Antibody mutations against DNA-directed RNA polymerase subunit omega

Target, DNA-directed RNA polymerase subunit omega from Nitrospinota: MDEILVLEKKALDVVKSRYLLCILVAQRIHQLEKGAQPTIEVKEAEYDSPKSFYELSLREIIEGNMDLEQISA

Starting antibody Fv (chains numbered sequentially, with H: for heavy, L: for light and no prefix for target residues): VH: EVQLVQSGAEVKKPGASVKVSCKASGYIFKLLQIHWVRQAPGQGLEWIGGIAPATGRTFYRRKFQGRVTMTADTSTSTVYMELSSLRSEDTAVYYCARLGGGGTVLGYWGQGTLVTVSS VL: DVQVTQSPSSLSASVGDRVTITCRSSESITSSNGNSFFSWYLHKPGKAPQLLIYEISNRASGVPDRFSGSGSGTDFTLTISSLQPEDFATYYCQQRRGNRFTFGQGTKVEIK

Predicted complex (target, then binder):
Amino acid sequence: MDEILVLEKKALDVVKSRYLLCILVAQRIHQLEKGAQPTIEVKEAEYDSPKSFYELSLREIIEGNMDLEQISA
Amino acid sequence: EVQLVQSGAEVKKPGASVKVSCKASGYIFKLLQIHWVRQAPGQGLEWIGGIAPATGRTFYRRKFQGRVTMTADTSTSTVYMELSSLRSEDTAVYYCARLGGGGTVLGYWGQGTLVTVSS
Amino acid sequence: DVQVTQSPSSLSASVGDRVTITCRSSESITSSNGNSFFSWYLHKPGKAPQLLIYEISNRASGVPDRFSGSGSGTDFTLTISSLQPEDFATYYCQQRRGNRFTFGQGTKVEIK
Repeated sequence: MDEILVLEKKALDVVKSRYLLCILVAQRIHQLEKGAQPTIEVKEAEYDSPKSFYELSLREIIEGNMDLEQISA
Repeated sequence: EVQLVQSGAEVKKPGASVKVSCKASGYIFKLLQIHWVRQAPGQGLEWIGGIAPATGRTFYRRKFQGRVTMTADTSTSTVYMELSSLRSEDTAVYYCARLGGGGTVLGYWGQGTLVTVSS
Repeated sequence: DVQVTQSPSSLSASVGDRVTITCRSSESITSSNGNSFFSWYLHKPGKAPQLLIYEISNRASGVPDRFSGSGSGTDFTLTISSLQPEDFATYYCQQRRGNRFTFGQGTKVEIK
């Protein structure tokens, strides 16, 4: 739980908007649920649920790997 | 519109250093990595390295490790690449490129900066 | 780390020809820990490189449908179905593994 809050704070610092962060994360979770390949290395097949996709999405934002052209209005 | 605007051409002597800038606009600067690619005369494209502006974390091709330094200035939305101990084979056009425009590959490119190393 | 071998290194062709360029990677893009991506670029003298194909087969915005990509594992192909005058350029494949990129050596497509 503490690790997730740290990730959320770091991702918010990148985006500077809670509204935009929510949109990015929601879109990315949906893409991952549909089978999109993670943009960062994952150590095992441990990311296979909405909760783990949330954490993965935050890490992708922090690493500078979020493709904005895939965000629909 | 996404734009990457690089600093102008440089002429350097062997042993010197060069620092090329890449000013980004049209997107949230911290959100996407910027990478550097060069092309020497008669050669192909060569990846040099990249930087994640949010963290300052850098990724360098082993060939350049120890000679290249990449930095990001978030207040000016600018990335810098510095290459030291220049040799004649470092003569090339240097490009910055941002991820995106098609997944997580290099979709947006700067105009290029010619660096000439000659005595 | 990742090595990418592109062939041919050059070819001559006429307007209207079908052109095929291949790349082979030393590491498969399908890995249990893999976040590897494969793409194609076009580069003309005096201009910045241009993304053509990403994620093996997806055309980037504004890229004509005469360009197509295919492949899997370690073997990848770019096809130009009917070469146009503006397509004479050097083409590069590229594999991204993690945060690192490797370009193929390039294929120069010249007018016959």

All structures and changes in binding were predicted by computation, and none was confirmed by measurement.

1. H:p.Gly102Asn + H:p.Val105Ala left predicted affinity about the same. H:Gly102 had grazed Asp67, and the longer, polar asparagine also reached Gln31, Asn65 and Leu68, but all only marginally. Neither residue at H:105 made steady contact with the target. The starting design remained the reference.

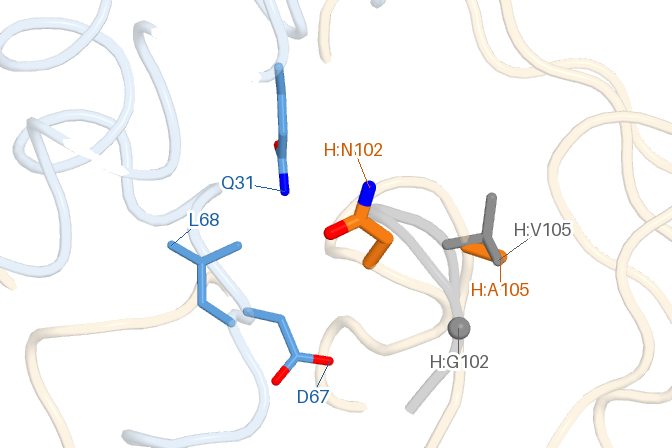
H:p.Gly102Asn + H:p.Val105Ala, with the old binder laid onto the new pose, old side chains gray, new ones orange, and target Gln31, Asp67 and Leu68 blue. Only one of the repeated predictions is pictured each time, with dashes for its possible hydrogen bonds; the text counts only contacts that most of the models share.

2. With H:p.Lys30Leu + L:p.Asn35Gly + L:p.Phe38Leu, predicted affinity rose. In CDR-H1, H:Lys30 had formed a salt bridge with Asp13 but sat near the positive Lys16. Leucine shed both interactions and kept the packing against nonpolar Val14. In CDR-L1, L:Gly35 traded asparagine's contacts with Thr39, Ile40 and Glu41 for a backbone hydrogen bond to Pro38, while L:Asn33 gained one to Val42, perhaps because glycine let the loop resettle. L:38 had no steady contact before or after. The effects could not be separated, and all three mutations entered the reference.

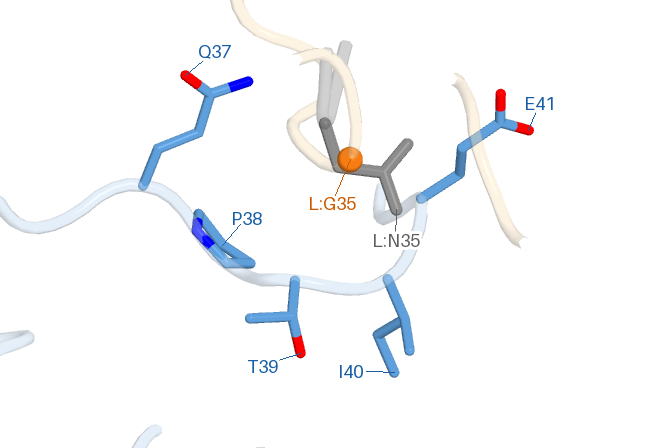
L:p.Asn35Gly beside the target segment from Gln37 to Glu41.

3. H:p.Gln33Lys + H:p.Thr55Leu + L:p.Gly34His made little difference to predicted affinity. H:Lys33 kept glutamine's bonds to Gly64 and Asn65 but lost the one to Glu63. H:Leu55 reached Val14, and L:His34 lay against Pro38, Val42 and Glu44, bonding to the Val42 backbone. However, L:Asn33, L:Gly35 and L:Arg96 lost hydrogen bonds, so gains and losses may have cancelled. The reference was kept.

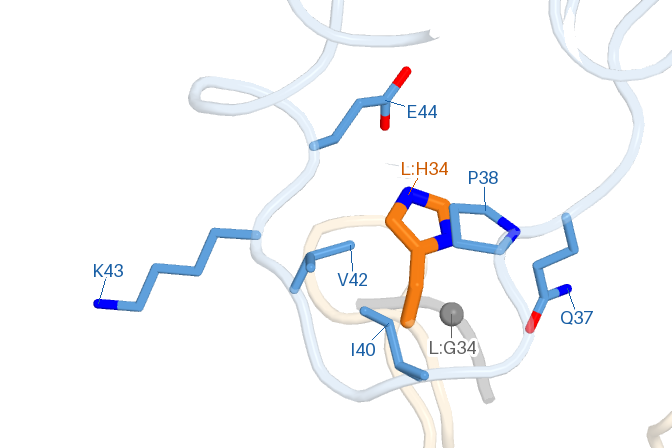
L:p.Gly34His with target residues including Pro38, Val42 and Glu44.

4. Predicted affinity fell sharply with H:p.Leu32Asn + H:p.Gly100Ala + L:p.Arg100Pro. In the reference, H:Leu32 rested on Asn65, Met66 and Asp67, H:Gly100 skimmed Asp67, and L:Arg100 had no steady contact. The mutant could not be placed reliably on the target and was dropped. Proline's rigid backbone may have distorted CDR-L3, but any of the mutations could have contributed.

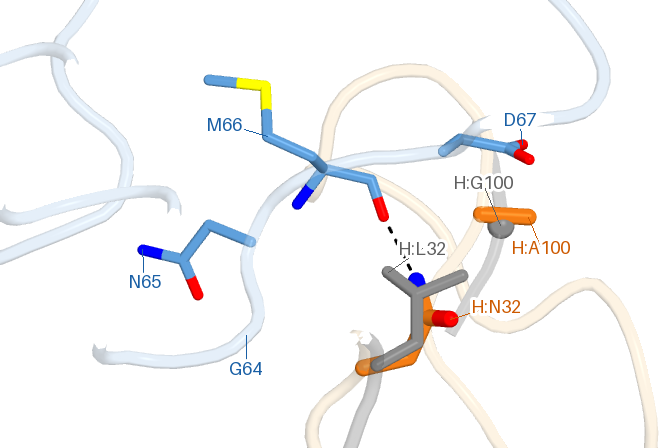
H:p.Leu32Asn + H:p.Gly100Ala near target Gly64, Asn65, Met66 and Asp67.

5. L:p.Phe37Tyr + L:p.Asn99Tyr was expected to hurt binding greatly. L:Phe37 had lain against Gln37 and Thr39, and L:Asn99 in CDR-L3 had hydrogen-bonded to Glu63. No dependable complex emerged to show the new contacts. The added hydroxyl at L:37 or the bulky ring at L:99 may have lacked room. Neither was kept.

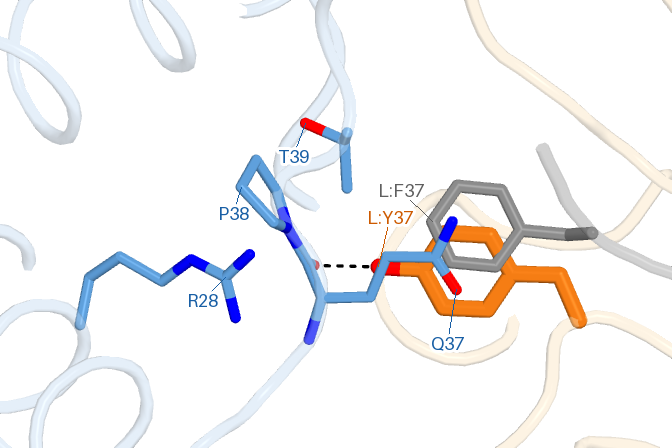
L:p.Phe37Tyr with target Arg28, Gln37, Pro38 and Thr39.

6. H:p.Ile28Trp + H:p.Gly102Tyr + L:p.Asn99Tyr brought a large decrease in predicted affinity. H:Ile28 had bordered the hydrophobic Val14, Val15, Leu20 and Leu68, and H:Gly102 had lain near Asn65 and Asp67. Large rings could have crowded either site, though the mutant's placement was too uncertain to tell. The recurrence of L:Tyr99 also cast suspicion on losing asparagine's bond to Glu63. The reference stood.

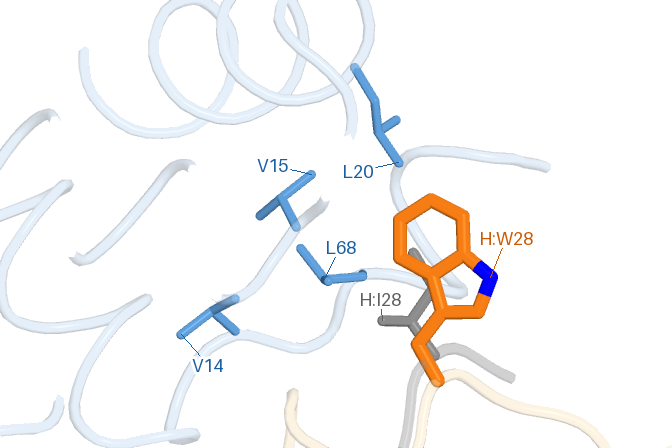
H:p.Ile28Trp beside target Val14, Val15, Leu20 and Leu68.

7. Predicted affinity decreased with H:p.Leu31Ile + H:p.Gly102Leu. H:Ile31 kept the Leu68 contact and added Val14, while H:Leu102 settled against Gln70. Elsewhere, L:Gly35 lost its bond to Pro38 and L:Arg97 lost a salt bridge with Glu41. The extra packing apparently did not repay these polar losses, and the mutant was set aside.

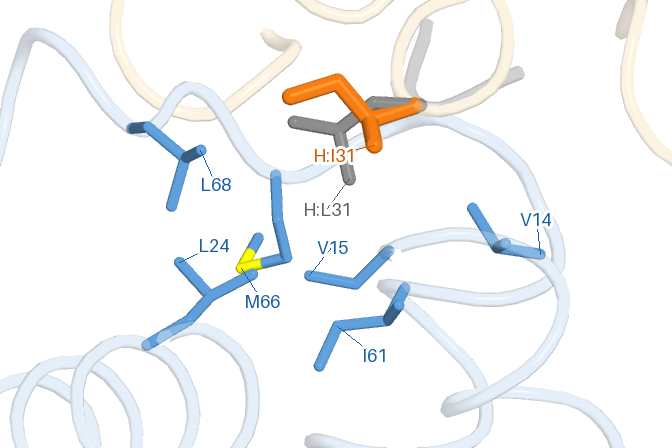
H:p.Leu31Ile among target residues including Val14, Leu24 and Leu68.

8. For H:p.Leu31Met + H:p.Leu32Lys + H:p.Leu99Glu, predicted affinity fell steeply. The leucines had together covered the target loop from Asn65 to Leu68. Burying charges there may have cost too much in lost hydration, even with Asp67 as a possible partner for lysine. No credible bound structure was available to check this, and the reference was unchanged.

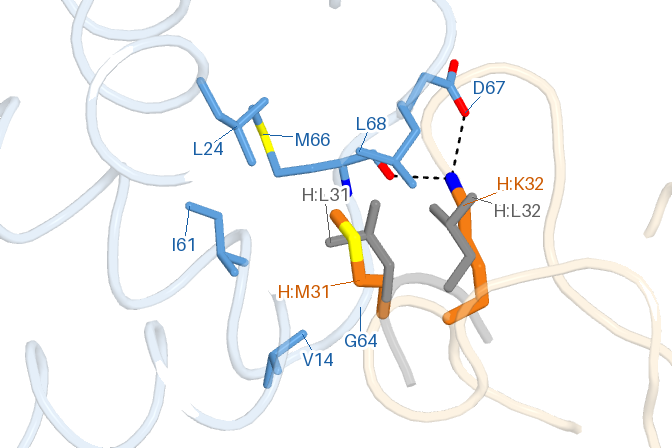
H:p.Leu31Met + H:p.Leu32Lys with target residues including Met66, Asp67 and Leu68.

9. H:p.Leu30Ile + H:p.Gln33Tyr was expected to hurt severely. H:Leu30 had touched Val14, while H:Gln33 had hydrogen-bonded to Asn65 and the backbones of Glu63 and Gly64. The mutant found no convincing position and was discarded. Isoleucine preserved the hydrophobic character of H:30, so a rigid ring against the target backbone seemed the likelier problem.

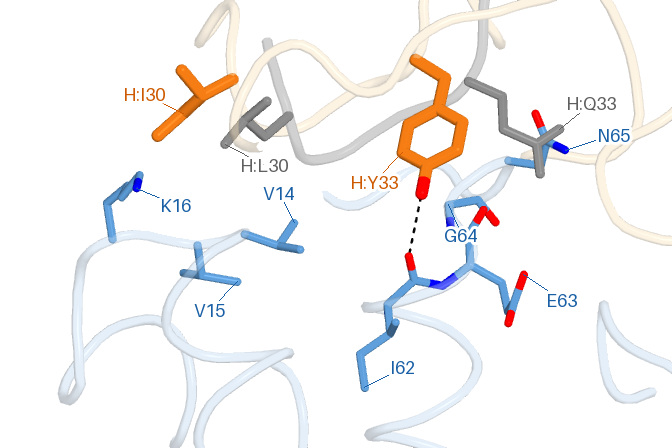
H:p.Leu30Ile + H:p.Gln33Tyr with target Val14 to Lys16 and Ile62 to Asn65.

10. With H:p.Gln33Asn + L:p.Phe37His + L:p.Gly98Arg, predicted affinity decreased greatly. Asparagine kept the amide at H:33 but may have been too short to reach Glu63. Histidine made the ring facing Gln37 and Thr39 more polar, and arginine added bulk near Thr39 and Glu41. Without a reliable complex, the cause stayed open. None was carried forward.

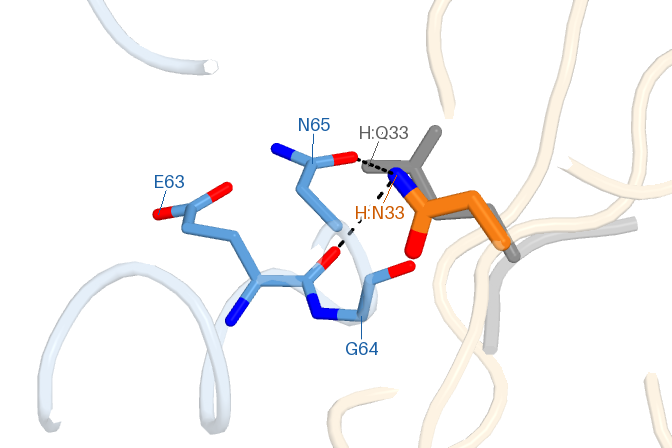
H:p.Gln33Asn beside target Glu63, Gly64 and Asn65.

11. H:p.Gln33Tyr + L:p.Asn33Leu produced a large fall in predicted affinity. L:Asn33 had bonded to Val42 through backbone atoms, which leucine could also supply in principle. As in mutant 9, a design with H:Tyr33 could not be positioned with confidence, suggesting that the ring suited the Glu63 to Asn65 stretch poorly. The reference was retained.

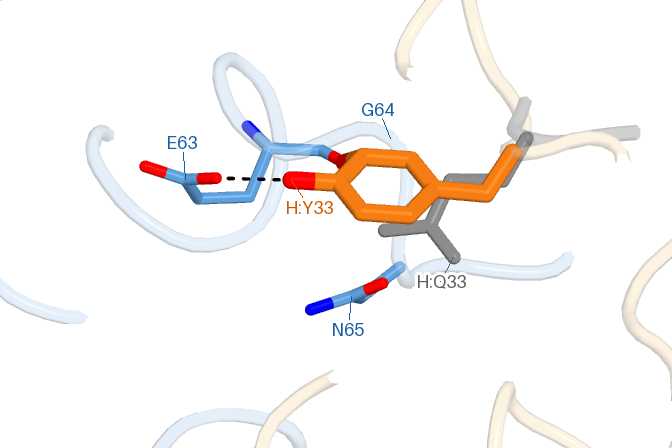
H:p.Gln33Tyr beside target Glu63, Gly64 and Asn65.

12. H:p.Gly100Ala + L:p.Ser36Asn was expected to help. The mutated residues' own contacts did not explain why: H:100 still only brushed Asp67, and L:36 lost a faint contact with Gln37. Nearby, however, the H:Gly102 backbone gained a hydrogen bond to Asp67, and L:Asn33 met Glu44. Alanine, being less flexible than glycine, may have steadied CDR-H3. This mutant became the reference.

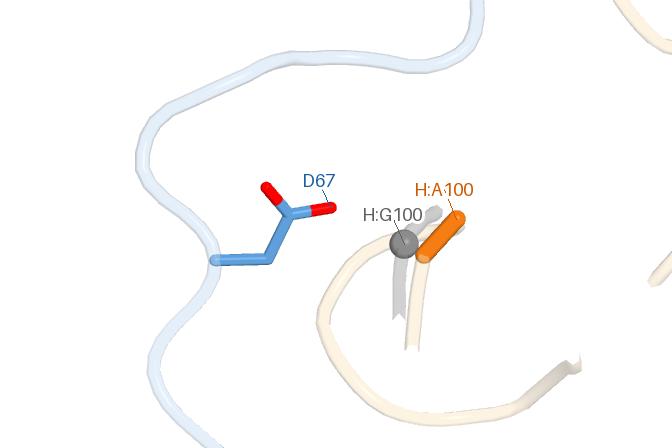
H:p.Gly100Ala near target Asp67.

13. Predicted affinity increased with H:p.Leu32Asn + H:p.Gly102Asn. H:Asn32 exchanged leucine's packing for a hydrogen bond to the Met66 backbone. H:Asn102 gave up glycine's bond to Asp67, bonded to Gln31 and leaned on Met66. H:Gly103 gained a backbone bond to Asn65, although H:Tyr108 lost its bond to Glu69 and L:Asn33 left Glu44. Both mutations joined the reference. H:Asn102 had brought no evident gain in mutant 1, so its surroundings probably mattered. H:Asn32 and H:Ala100 now coexisted, pointing to L:Pro100 as the likelier culprit in mutant 4.

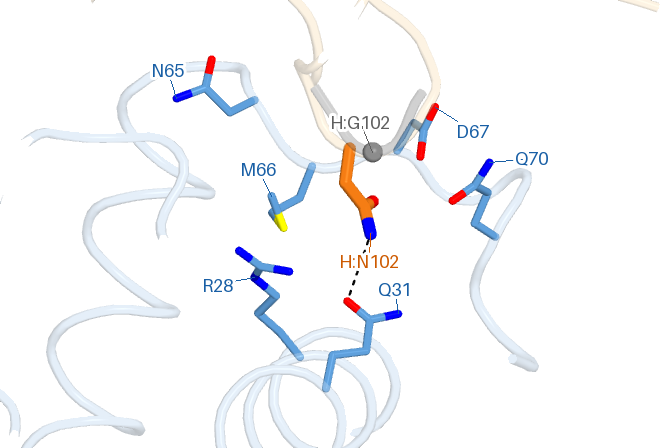
H:p.Gly102Asn with target residues including Gln31, Met66 and Asp67.

14. After H:p.Leu30Lys + H:p.Val105Ser + L:p.Gly35Asn, predicted affinity fell a long way. Lysine returned a charge to the Val14 site near Lys16, and asparagine replaced a glycine whose backbone bonded to Gln37 and Pro38. H:Val105 had made no steady contact. Both restored residues had been accommodated in the starting design, so contacts alone did not explain why no trustworthy complex formed. The mutant was dropped.

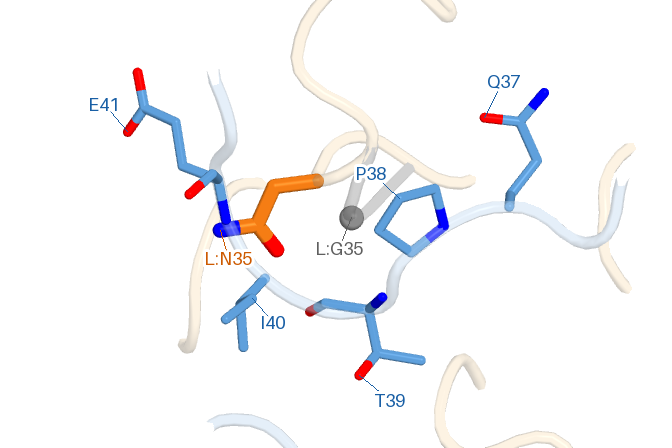
L:p.Gly35Asn beside the target segment from Gln37 to Glu41.

15. L:p.Asn33Pro + L:p.Gly34Asp was expected to hurt. The backbone bond from L:33 to Val42 disappeared, consistent with proline's restricted shape and missing amide hydrogen. L:Asp34 pressed against Glu41, which glycine had only grazed, probably bringing like charges too close. The reference stayed as it was.

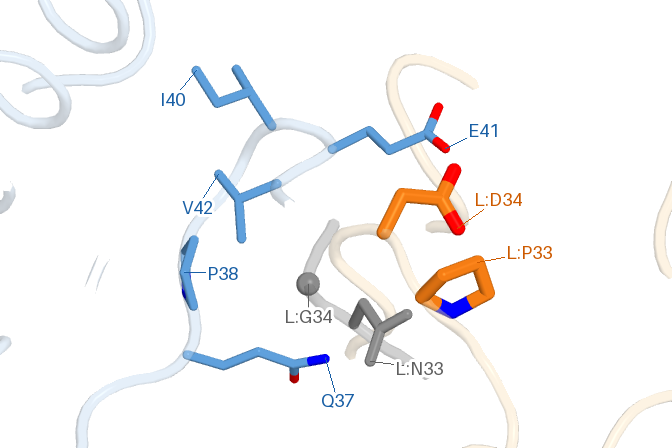
L:p.Asn33Pro + L:p.Gly34Asp with target residues including Glu41 and Val42.

16. With H:p.Asn32Leu + H:p.Asn102Leu, predicted affinity decreased. H:Leu32 again covered Asn65 to Asp67, and H:Leu102 met Gln70, but these nonpolar side chains could not replace the hydrogen bonds to Met66 and Gln31. H:Arg98 also lost a salt bridge with Glu69, and H:Gly101 a backbone bond to Asp67. Amides appeared to suit this pair of sites better, and the reference was kept.

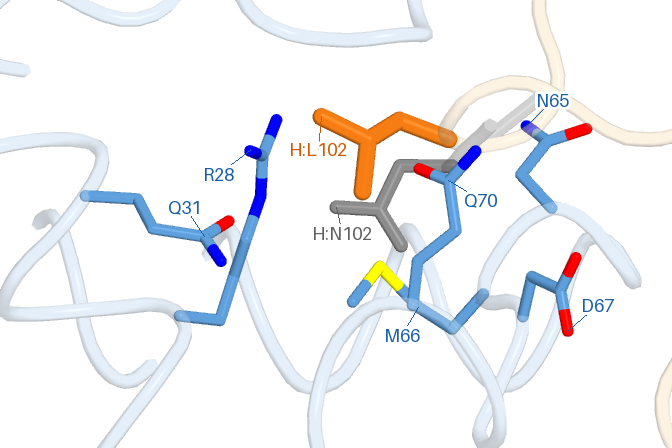
H:p.Asn102Leu with target residues including Gln31, Met66 and Gln70.

The best design was mutant 13, with a confidently modelled interface and a predicted affinity far above that of the start. It carried H:p.Lys30Leu + H:p.Leu32Asn + H:p.Gly100Ala + H:p.Gly102Asn + L:p.Asn35Gly + L:p.Ser36Asn + L:p.Phe38Leu.

Its sequence: VH: EVQLVQSGAEVKKPGASVKVSCKASGYIFLLNQIHWVRQAPGQGLEWIGGIAPATGRTFYRRKFQGRVTMTADTSTSTVYMELSSLRSEDTAVYYCARLAGNGTVLGYWGQGTLVTVSS VL: DVQVTQSPSSLSASVGDRVTITCRSSESITSSNGGNFLSWYLHKPGKAPQLLIYEISNRASGVPDRFSGSGSGTDFTLTISSLQPEDFATYYCQQRRGNRFTFGQGTKVEIK

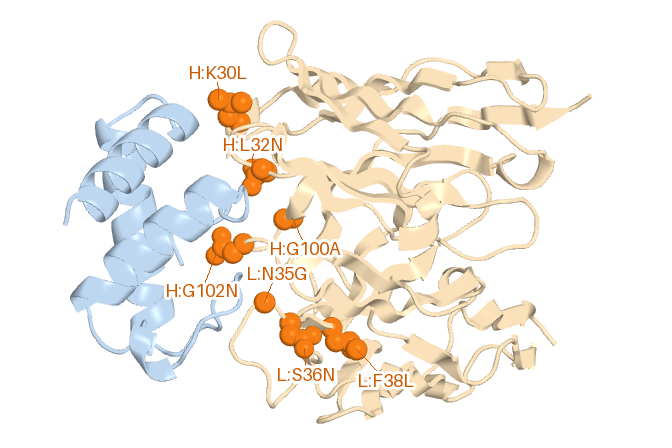
The whole final complex, with the target pale blue, the binder pale orange and side chains that differ from the start as orange spheres.

Against this target, the predictions favored hydrogen bonding along two loops, supported by a hydrophobic patch. Around the Gly64 to Glu69 loop, they favored glutamine at H:33 (lysine was tolerated in one combination) and asparagines at H:32 and H:102, the latter reaching Gln31. H:Leu99 covered Asn65, and beside H:Ala100, glycines H:101 and H:103 offered backbone bonds. Along the Gln37 to Val42 loop, they favored accessible backbone at L:Asn33, L:Gly35 and L:Asn36, next to the L:Phe37 ring. Aliphatic residues at H:28, H:30, H:31 and H:54 met Val14, Val15 and Leu24, while arginines answered the acidic residues: H:57 at Glu63, H:98 at Asp67 and Glu69, and L:97 at Glu41.

The predictions disfavored mutants with tyrosine at H:33 or L:99, leucine or tyrosine at H:102, charges at H:32 and H:99, proline at L:33 or L:100, or an acid beside Glu41. Because every mutation was tested in combination, each single-position preference remained an inference.